Designing a minibinder against a Gfo/Idh/MocA family protein

A phenylalanine on one of the target's helices is the landmark of this site, offering a broad aromatic surface with charged residues nearby. The target is a Gfo/Idh/MocA family protein from Agathobaculum sp., and the binder is a 65-residue minibinder. Every structure and effect on binding here is computed, not measured.

Target sequence: MICGRGPREWASFLFCSAPVDWGARTASACSSPNGRAFFAYVRELVQSGALGKIMRFTGTHDQDQLLDESLPITWRHINKLAGCGALGDLGSHLLSISQFIMGDITKISAVAATVFPKRPKSAGSDEMVDVENEDIMTFMAEYANGAIGQIACSRVVTGRKNYLTYEIQGTKGSVRYDLERMGAAWTK

Starting binder: MRVYYVEIEIINTRYREIEPDDDDDDDDDDGSYLVLELEIRVRNPDGDVHDFRFKHIFPSSSSFR

The predicted pose of the binder on its target:
Amino acid sequence: MICGRGPREWASFLFCSAPVDWGARTASACSSPNGRAFFAYVRELVQSGALGKIMRFTGTHDQDQLLDESLPITWRHINKLAGCGALGDLGSHLLSISQFIMGDITKISAVAATVFPKRPKSAGSDEMVDVENEDIMTFMAEYANGAIGQIACSRVVTGRKNYLTYEIQGTKGSVRYDLERMGAAWTK
Amino acid sequence: MRVYYVEIEIINTRYREIEPDDDDDDDDDDGSYLVLELEIRVRNPDGDVHDFRFKHIFPSSSSFR
């Protein structure tokens, strides 16, 4: 479940919902009453012209779950089991959120990194095996509405337990969402 | 640490609205939902190409209190 904080009062209202396991299904995290309302509200602000001409979407989705390089290979590091790395676990959510709010992405490119290319085969093992997918991915995008985007995700970020933020910047106003400032483990 | 550029193509984006039953007294369960199905193609520098599909569900209306 993604839960966070946007504009001070509206974001608090939106993200009082209980967490949902994004690792299992992406659909469940967007269905909480507060989370669902905020995504739709932001989209309405964009579509109504309330923010003016939309210039940029920016977003970051970071976790520290796999930051410890001494952790052994997991199923998430194996393409046959996981498909991809941080792109799937983290980046896909922002790509979808940005398209839901902004409309279609018309061009996109990315830089990826595998920060720890090898990990122990098992806990305490001296045998090292290859990590098959990305720890970090950073995207640049163009949207059909003329705006540009920058999106980043990482599963190896120091100091981020489950960091999700995005911001939409228009000529007449901006709106921002920040999950960690509104999550169940924090207040605001 | 390995750093590499990837080419990404949005192969398909599909928006499908799901209508609940006609009970309108519950703001989020009665509201419409937008299912966004996203299919992307990723080309790595070594020539590997992979397609990924993601599905995310968003409400199509806001109901704040």

That phenylalanine is the target's Phe100. The binder's first strand pairs, backbone to backbone, with target Ala110, Ala112 and Thr114. Its second and third strands lie across the target's helices, covering Leu87 through Phe100 and reaching Phe39. All edits are to the binder, and the starting design is the first running best.

The first design changes tyrosine 33 to tryptophan, phenylalanine 54 to histidine and phenylalanine 58 to alanine. Judged against the running best, it confers about the same predicted binding. On the third strand, Phe58 lies against target Phe39, Ser96, Ile97 and Phe100, whereas alanine reaches only Phe39. His54 gains a hydrogen bond to target His93, which may offset the lost packing.

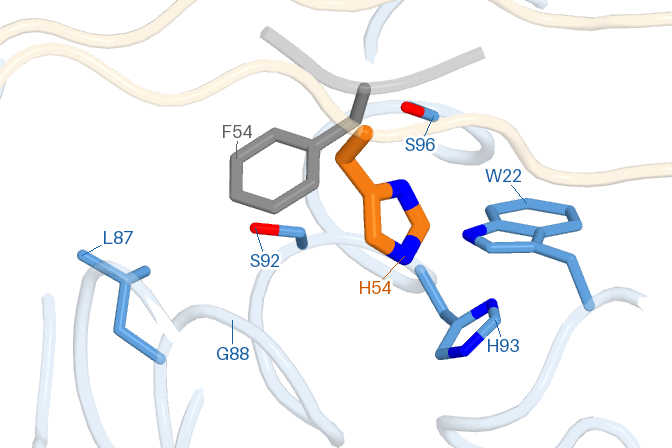
Phenylalanine 54 to histidine, with the old side chain gray, the new one orange, and target residues including Ser92 and His93 blue. Only one of the repeated predictions is pictured each time, with dashes for its possible hydrogen bonds; some don't hold up in repeat predictions, and the text doesn't count them.

Next come methionine 1 to glutamate, leucine 34 to phenylalanine and phenylalanine 54 to leucine. The predicted outcome is a large loss of affinity. On the second strand, Phe34 keeps target Phe100 and adds Ala37, Phe39 and Ala40, but the binder shifts. Glu1 and Leu54 only graze target Val115 and Ser92, where their predecessors sit snugly. Extra contact in one place need not improve the whole interface.

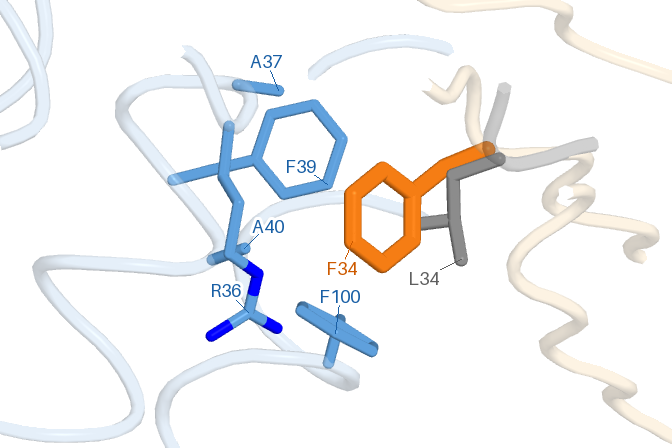
Leucine 34 to phenylalanine near target Phe39 and Phe100, with the old binder overlaid on the new pose.

With aspartate 28 to methionine, isoleucine 40 to lysine and serine 60 to tryptophan, the binder is predicted to bind far less tightly. It cannot be placed reliably, so there are no new contacts to read. Ile40 normally rests on target Leu87, and putting a charge against that hydrocarbon is one plausible cause.

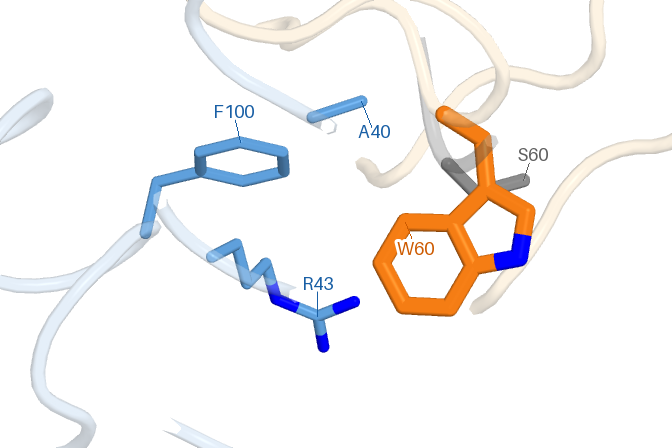
Serine 60 to tryptophan, overlaid on the earlier pose beside target Ala40, Arg43 and Phe100.

The design with phenylalanine 54 to asparagine, lysine 55 to arginine and phenylalanine 58 to histidine is modelled to engage the target less strongly than the running best does. Asn54 hydrogen-bonds to target Ser92 but leaves Gly88, while His58 keeps target Phe39 and loses Ser96, Ile97 and Phe100. These polar groups seem to make up poorly for the two phenyl rings.

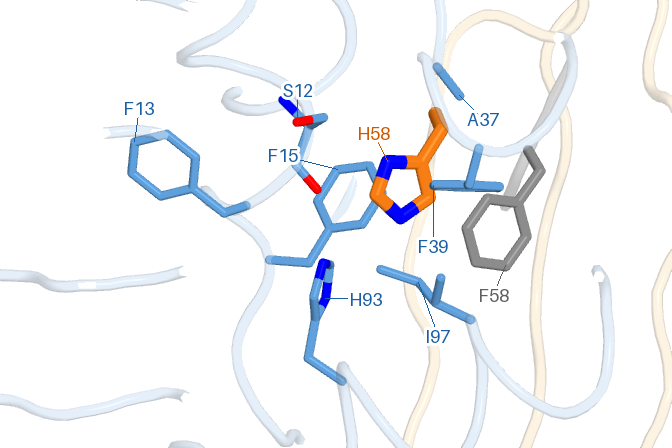
Phenylalanine 58 to histidine, with target Ala37, Phe39 and Ile97.

Changing isoleucine 8 to tryptophan and aspartate 28 to isoleucine confers greatly diminished predicted binding. No trustworthy pose emerges. Ile8, on the first strand, fits among target Ile108, Ala110 and Phe139, where an indole may be too bulky, although the loop edit could also contribute.

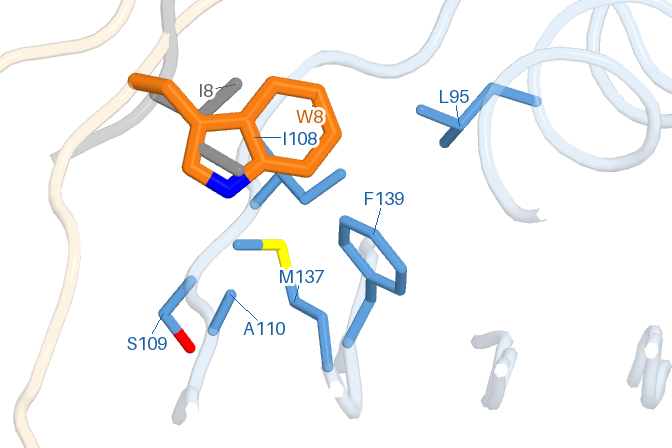
Isoleucine 8 to tryptophan, with target Ile108, Ala110 and Phe139.

For isoleucine 8 to leucine, leucine 34 to glycine and phenylalanine 58 to serine, the prediction is a loss of affinity. Leu8 keeps the same partners as isoleucine. Gly34, however, has no side chain to lay on target Phe100, and Ser58 only brushes target Phe39. Stripping the hydrophobic cover from these rings is the likelier cost.

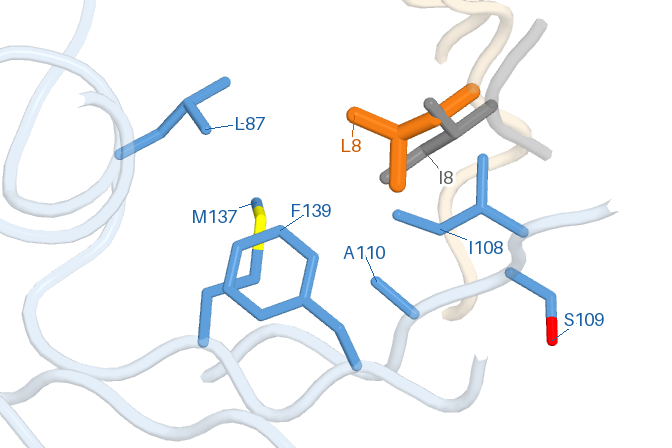
Isoleucine 8 to leucine, with target Leu87, Ile108, Ala110 and Phe139.

With isoleucine 8 to leucine and phenylalanine 64 to methionine, the binder is expected to bind about as tightly as before. Leu8 again fills its hydrophobic site, while Met64 gives up the tail's contact with target Ala37. That contact looks dispensable.

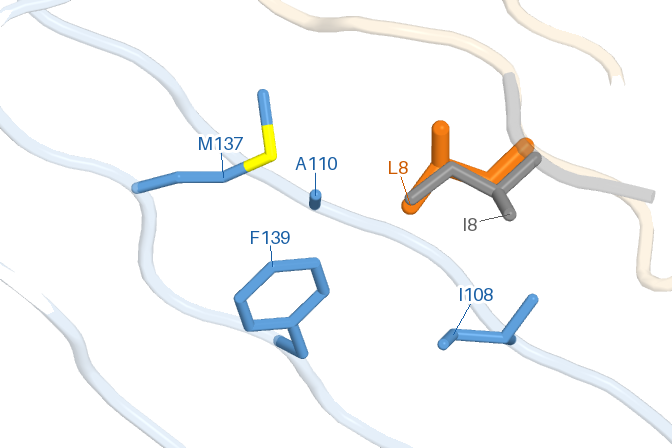
Isoleucine 8 to leucine among target Ile108, Ala110, Met137 and Phe139.

The design with tyrosine 5 to proline, proline 59 to phenylalanine and serine 62 to proline is predicted to engage about as strongly as the running best. Pro5 loosens the contact with target Val111, Phe59 finds no lasting partner, and Pro62 loses serine's hydrogen bonds to target Glu44. New contacts from binder Tyr4 and Val6 in the shifted pose may compensate.

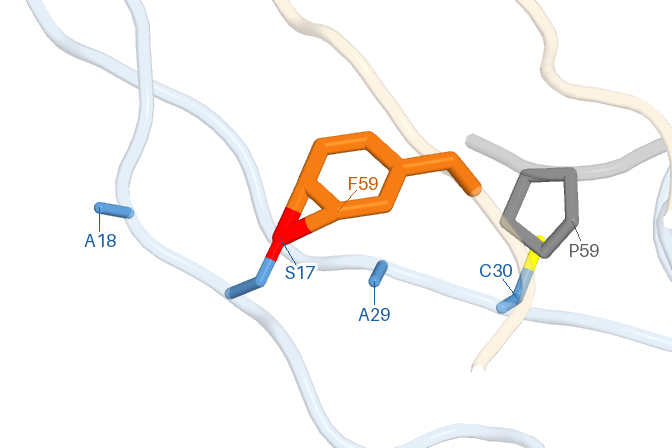
Proline 59 to phenylalanine near target Ser17, Ala18 and Ala29, with the old binder overlaid on the new pose.

Judged against the running best, valine 6 to tyrosine, histidine 56 to lysine and arginine 65 to glutamine confer much weaker predicted binding. Tyr6 preserves the strand pairing and adds a hydrogen bond to target Glu134, and position 65 stays off the interface. Lys56 bonds to target Ser92 in place of Ser96, and binder Ile8 and Ile10 lose some packing. A flexible, charged chain may suit this spot less than a compact ring, or the larger Tyr6 may displace the sheet.

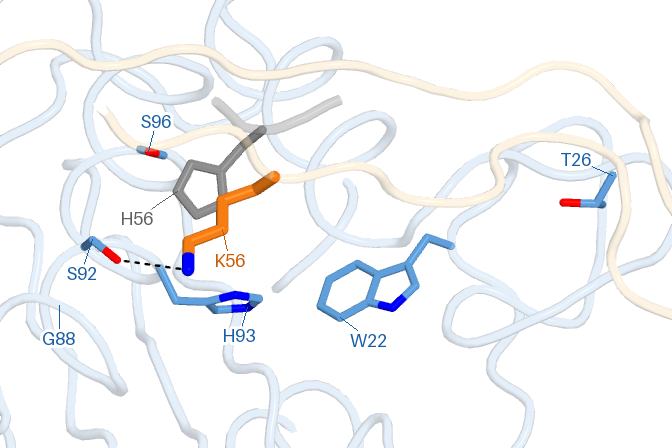
Histidine 56 to lysine, with target Ser92, His93 and Ser96.

Next are isoleucine 8 to glutamine, lysine 55 to isoleucine and phenylalanine 58 to isoleucine. The computed outcome is a loss of affinity. Gln8 retains only target Phe139, Ile58 retains only target Phe39, and Ile55 skims target Phe13. Thinner packing at both hydrophobic sites probably accounts for the drop.

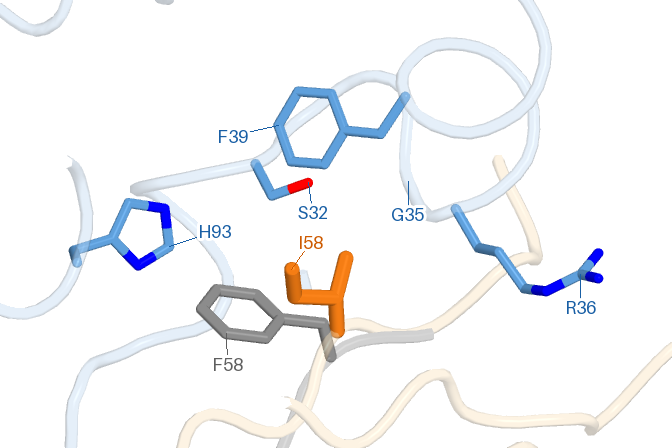
Phenylalanine 58 to isoleucine near target Arg36 and Phe39, with the old binder overlaid on the new pose.

With tyrosine 4 to methionine and lysine 55 to tryptophan, the modelled binder holds on about as tightly. Met4 keeps the backbone hydrogen bond to target Ala112, which needs no particular side chain. Trp55 gains packing on target Gly4, Arg5 and Gly6, but binder Ile8 and Phe58 lose some of theirs, perhaps cancelling the benefit.

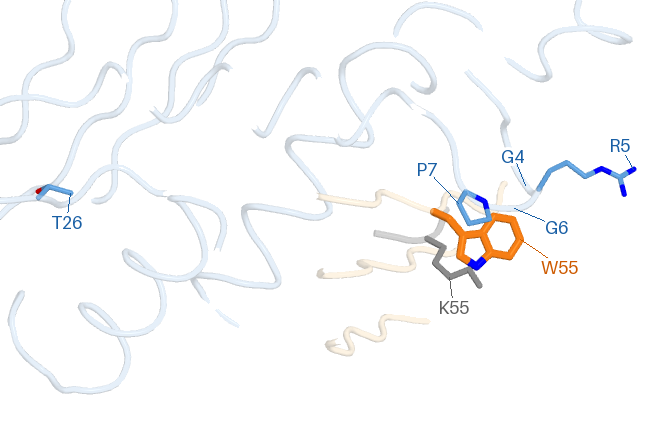
Lysine 55 to tryptophan, with target Gly4, Arg5 and Gly6.

The design with isoleucine 40 to serine and lysine 55 to tyrosine is predicted to engage far less strongly than the running best. Its placement is too uncertain to interpret. Both polar replacements of Ile40 now coincide with this result, suggesting that target Leu87 needs a hydrophobic partner, though neither edit is tested alone.

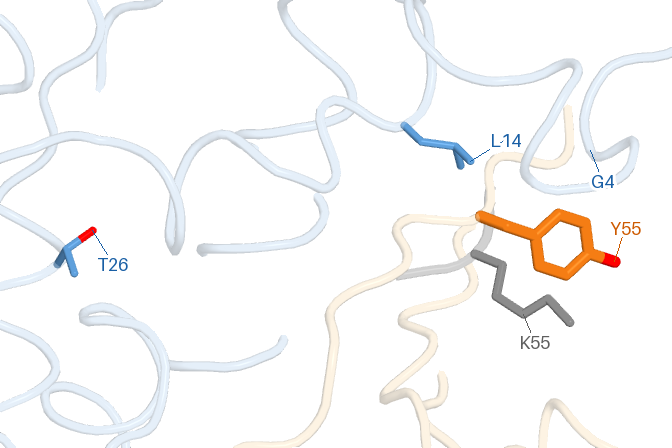
Lysine 55 to tyrosine, with target Gly4, Leu14 and Thr26.

Changing tyrosine 15 to phenylalanine, aspartate 29 to leucine and proline 59 to alanine confers essentially no change in predicted binding. Phe15 settles on target Phe100, Leu29 forfeits the salt bridge to target Arg36, and position 59 remains marginal. The gain and loss may roughly balance.

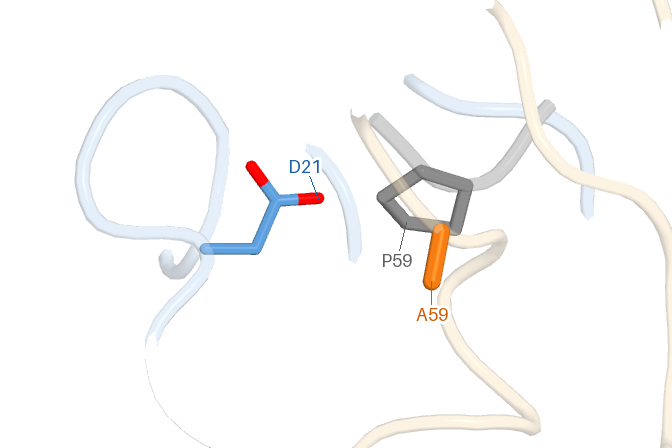
Proline 59 to alanine with target Asp21, the old binder overlaid on the new pose.

For aspartate 28 to tyrosine, phenylalanine 54 to asparagine and isoleucine 57 to tryptophan, the predicted outcome is lower affinity. Positions 28 and 57 make no stable contact before or after. Asn54 trades packing on target Gly88 and Ser92 for a hydrogen bond to Ser92. A flat ring can lie close against a helix at a glycine, which may be why asparagine and leucine appear here only in weaker designs, while histidine appears in a neutral one.

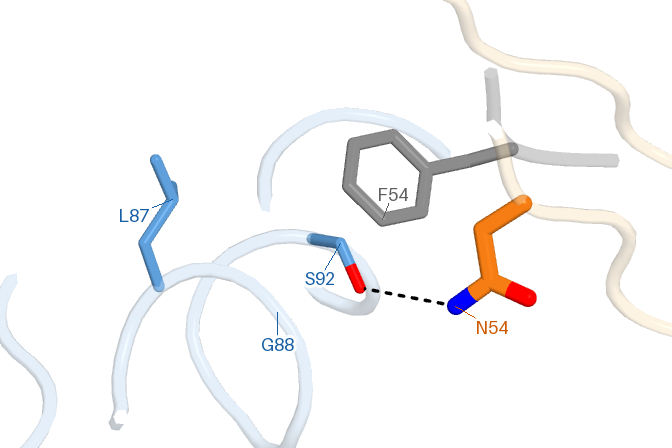
Phenylalanine 54 to asparagine, with target Leu87, Gly88 and Ser92.

With serine 60 to leucine and serine 62 to proline, the binder is predicted to bind more tightly. In the tail, Ser60 only grazes target Ala40, whereas Leu60 forms a backbone hydrogen bond with target Ala37. Pro62 again releases target Glu44. As the pose shifts, binder Tyr15 gains target Phe100 and binder Leu34 gains target Phe39, while binder Phe58 loses some packing. The pair may help by reseating the tail, but neither edit is isolated. Both carry forward in the new running best.

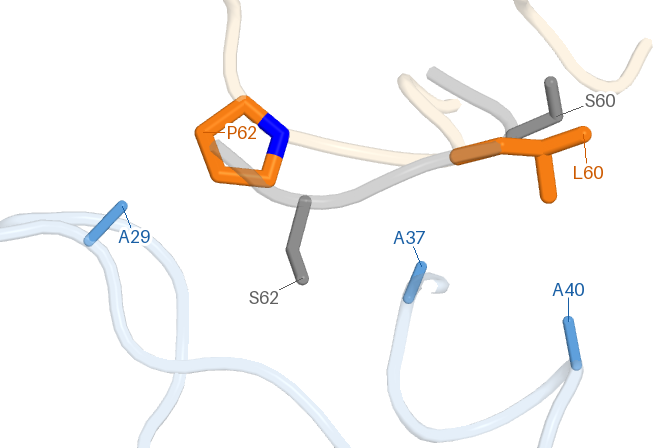
Serine 60 to leucine and serine 62 to proline near target Ala37 and Ala40, with the old binder overlaid on the new pose.

The design adding tyrosine 15 to arginine, leucine 34 to glutamate and isoleucine 57 to alanine is predicted to engage more strongly than that running best. Tyr15 lies against target Arg43 and Phe100, whereas Arg15 forms a salt bridge with target Asp104 and a hydrogen bond to the backbone of target Gln99. Glu34 leaves target Phe39 but still rests on Phe100 and pairs with Arg43. Ala57 just brushes target Phe13. Matching the charges around the aromatic patch is a plausible explanation, and all three edits are kept.

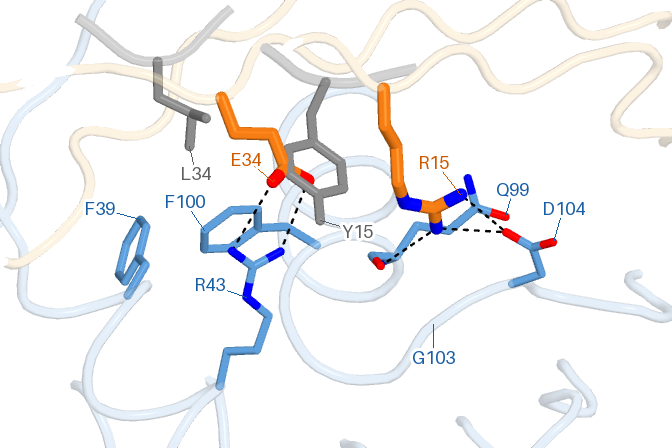
Tyrosine 15 to arginine and leucine 34 to glutamate, with target Arg43, Gln99, Phe100 and Asp104.

This is the overall best design, carrying Arg15, Glu34, Ala57, Leu60 and Pro62. Its predicted binding is far better than the start's, and its interface is modelled with confidence. Binder Phe58 has its original partners back, and binder Leu60 now lies on target Phe100.

Final binder: MRVYYVEIEIINTRRREIEPDDDDDDDDDDGSYEVLELEIRVRNPDGDVHDFRFKHAFPLSPSFR

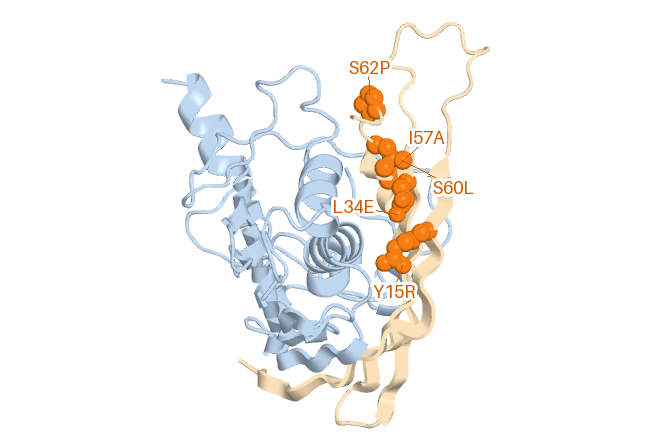
The final complex, with the target pale blue, the binder pale orange and side chains that differ from the start as orange spheres.

The predictions favor a binder whose positions 2, 4 and 6 pair with the target's strand from Ala110 to Thr114. Alongside that, they favor isoleucine or leucine at binder position 8, a hydrophobic side chain at 40 against target Leu87, a ring at 54 and histidine at 56. Binder Leu36, Leu38 and Phe52 also line the interface but are never varied. Around target Phe100, the preferred arrangement is hydrophobic cover from binder Phe58 and Leu60, edged by binder Arg15 and Glu34 facing target Asp104 and Arg43 respectively.

Because the edits come in groups, these preferences are inferences. On the binder, the predictions argue against polar residues at 40, bulky or polar ones at 8, leucine or asparagine at 54, and lysine at 56. Replacing Phe58 also looks risky, although one design absorbs alanine there.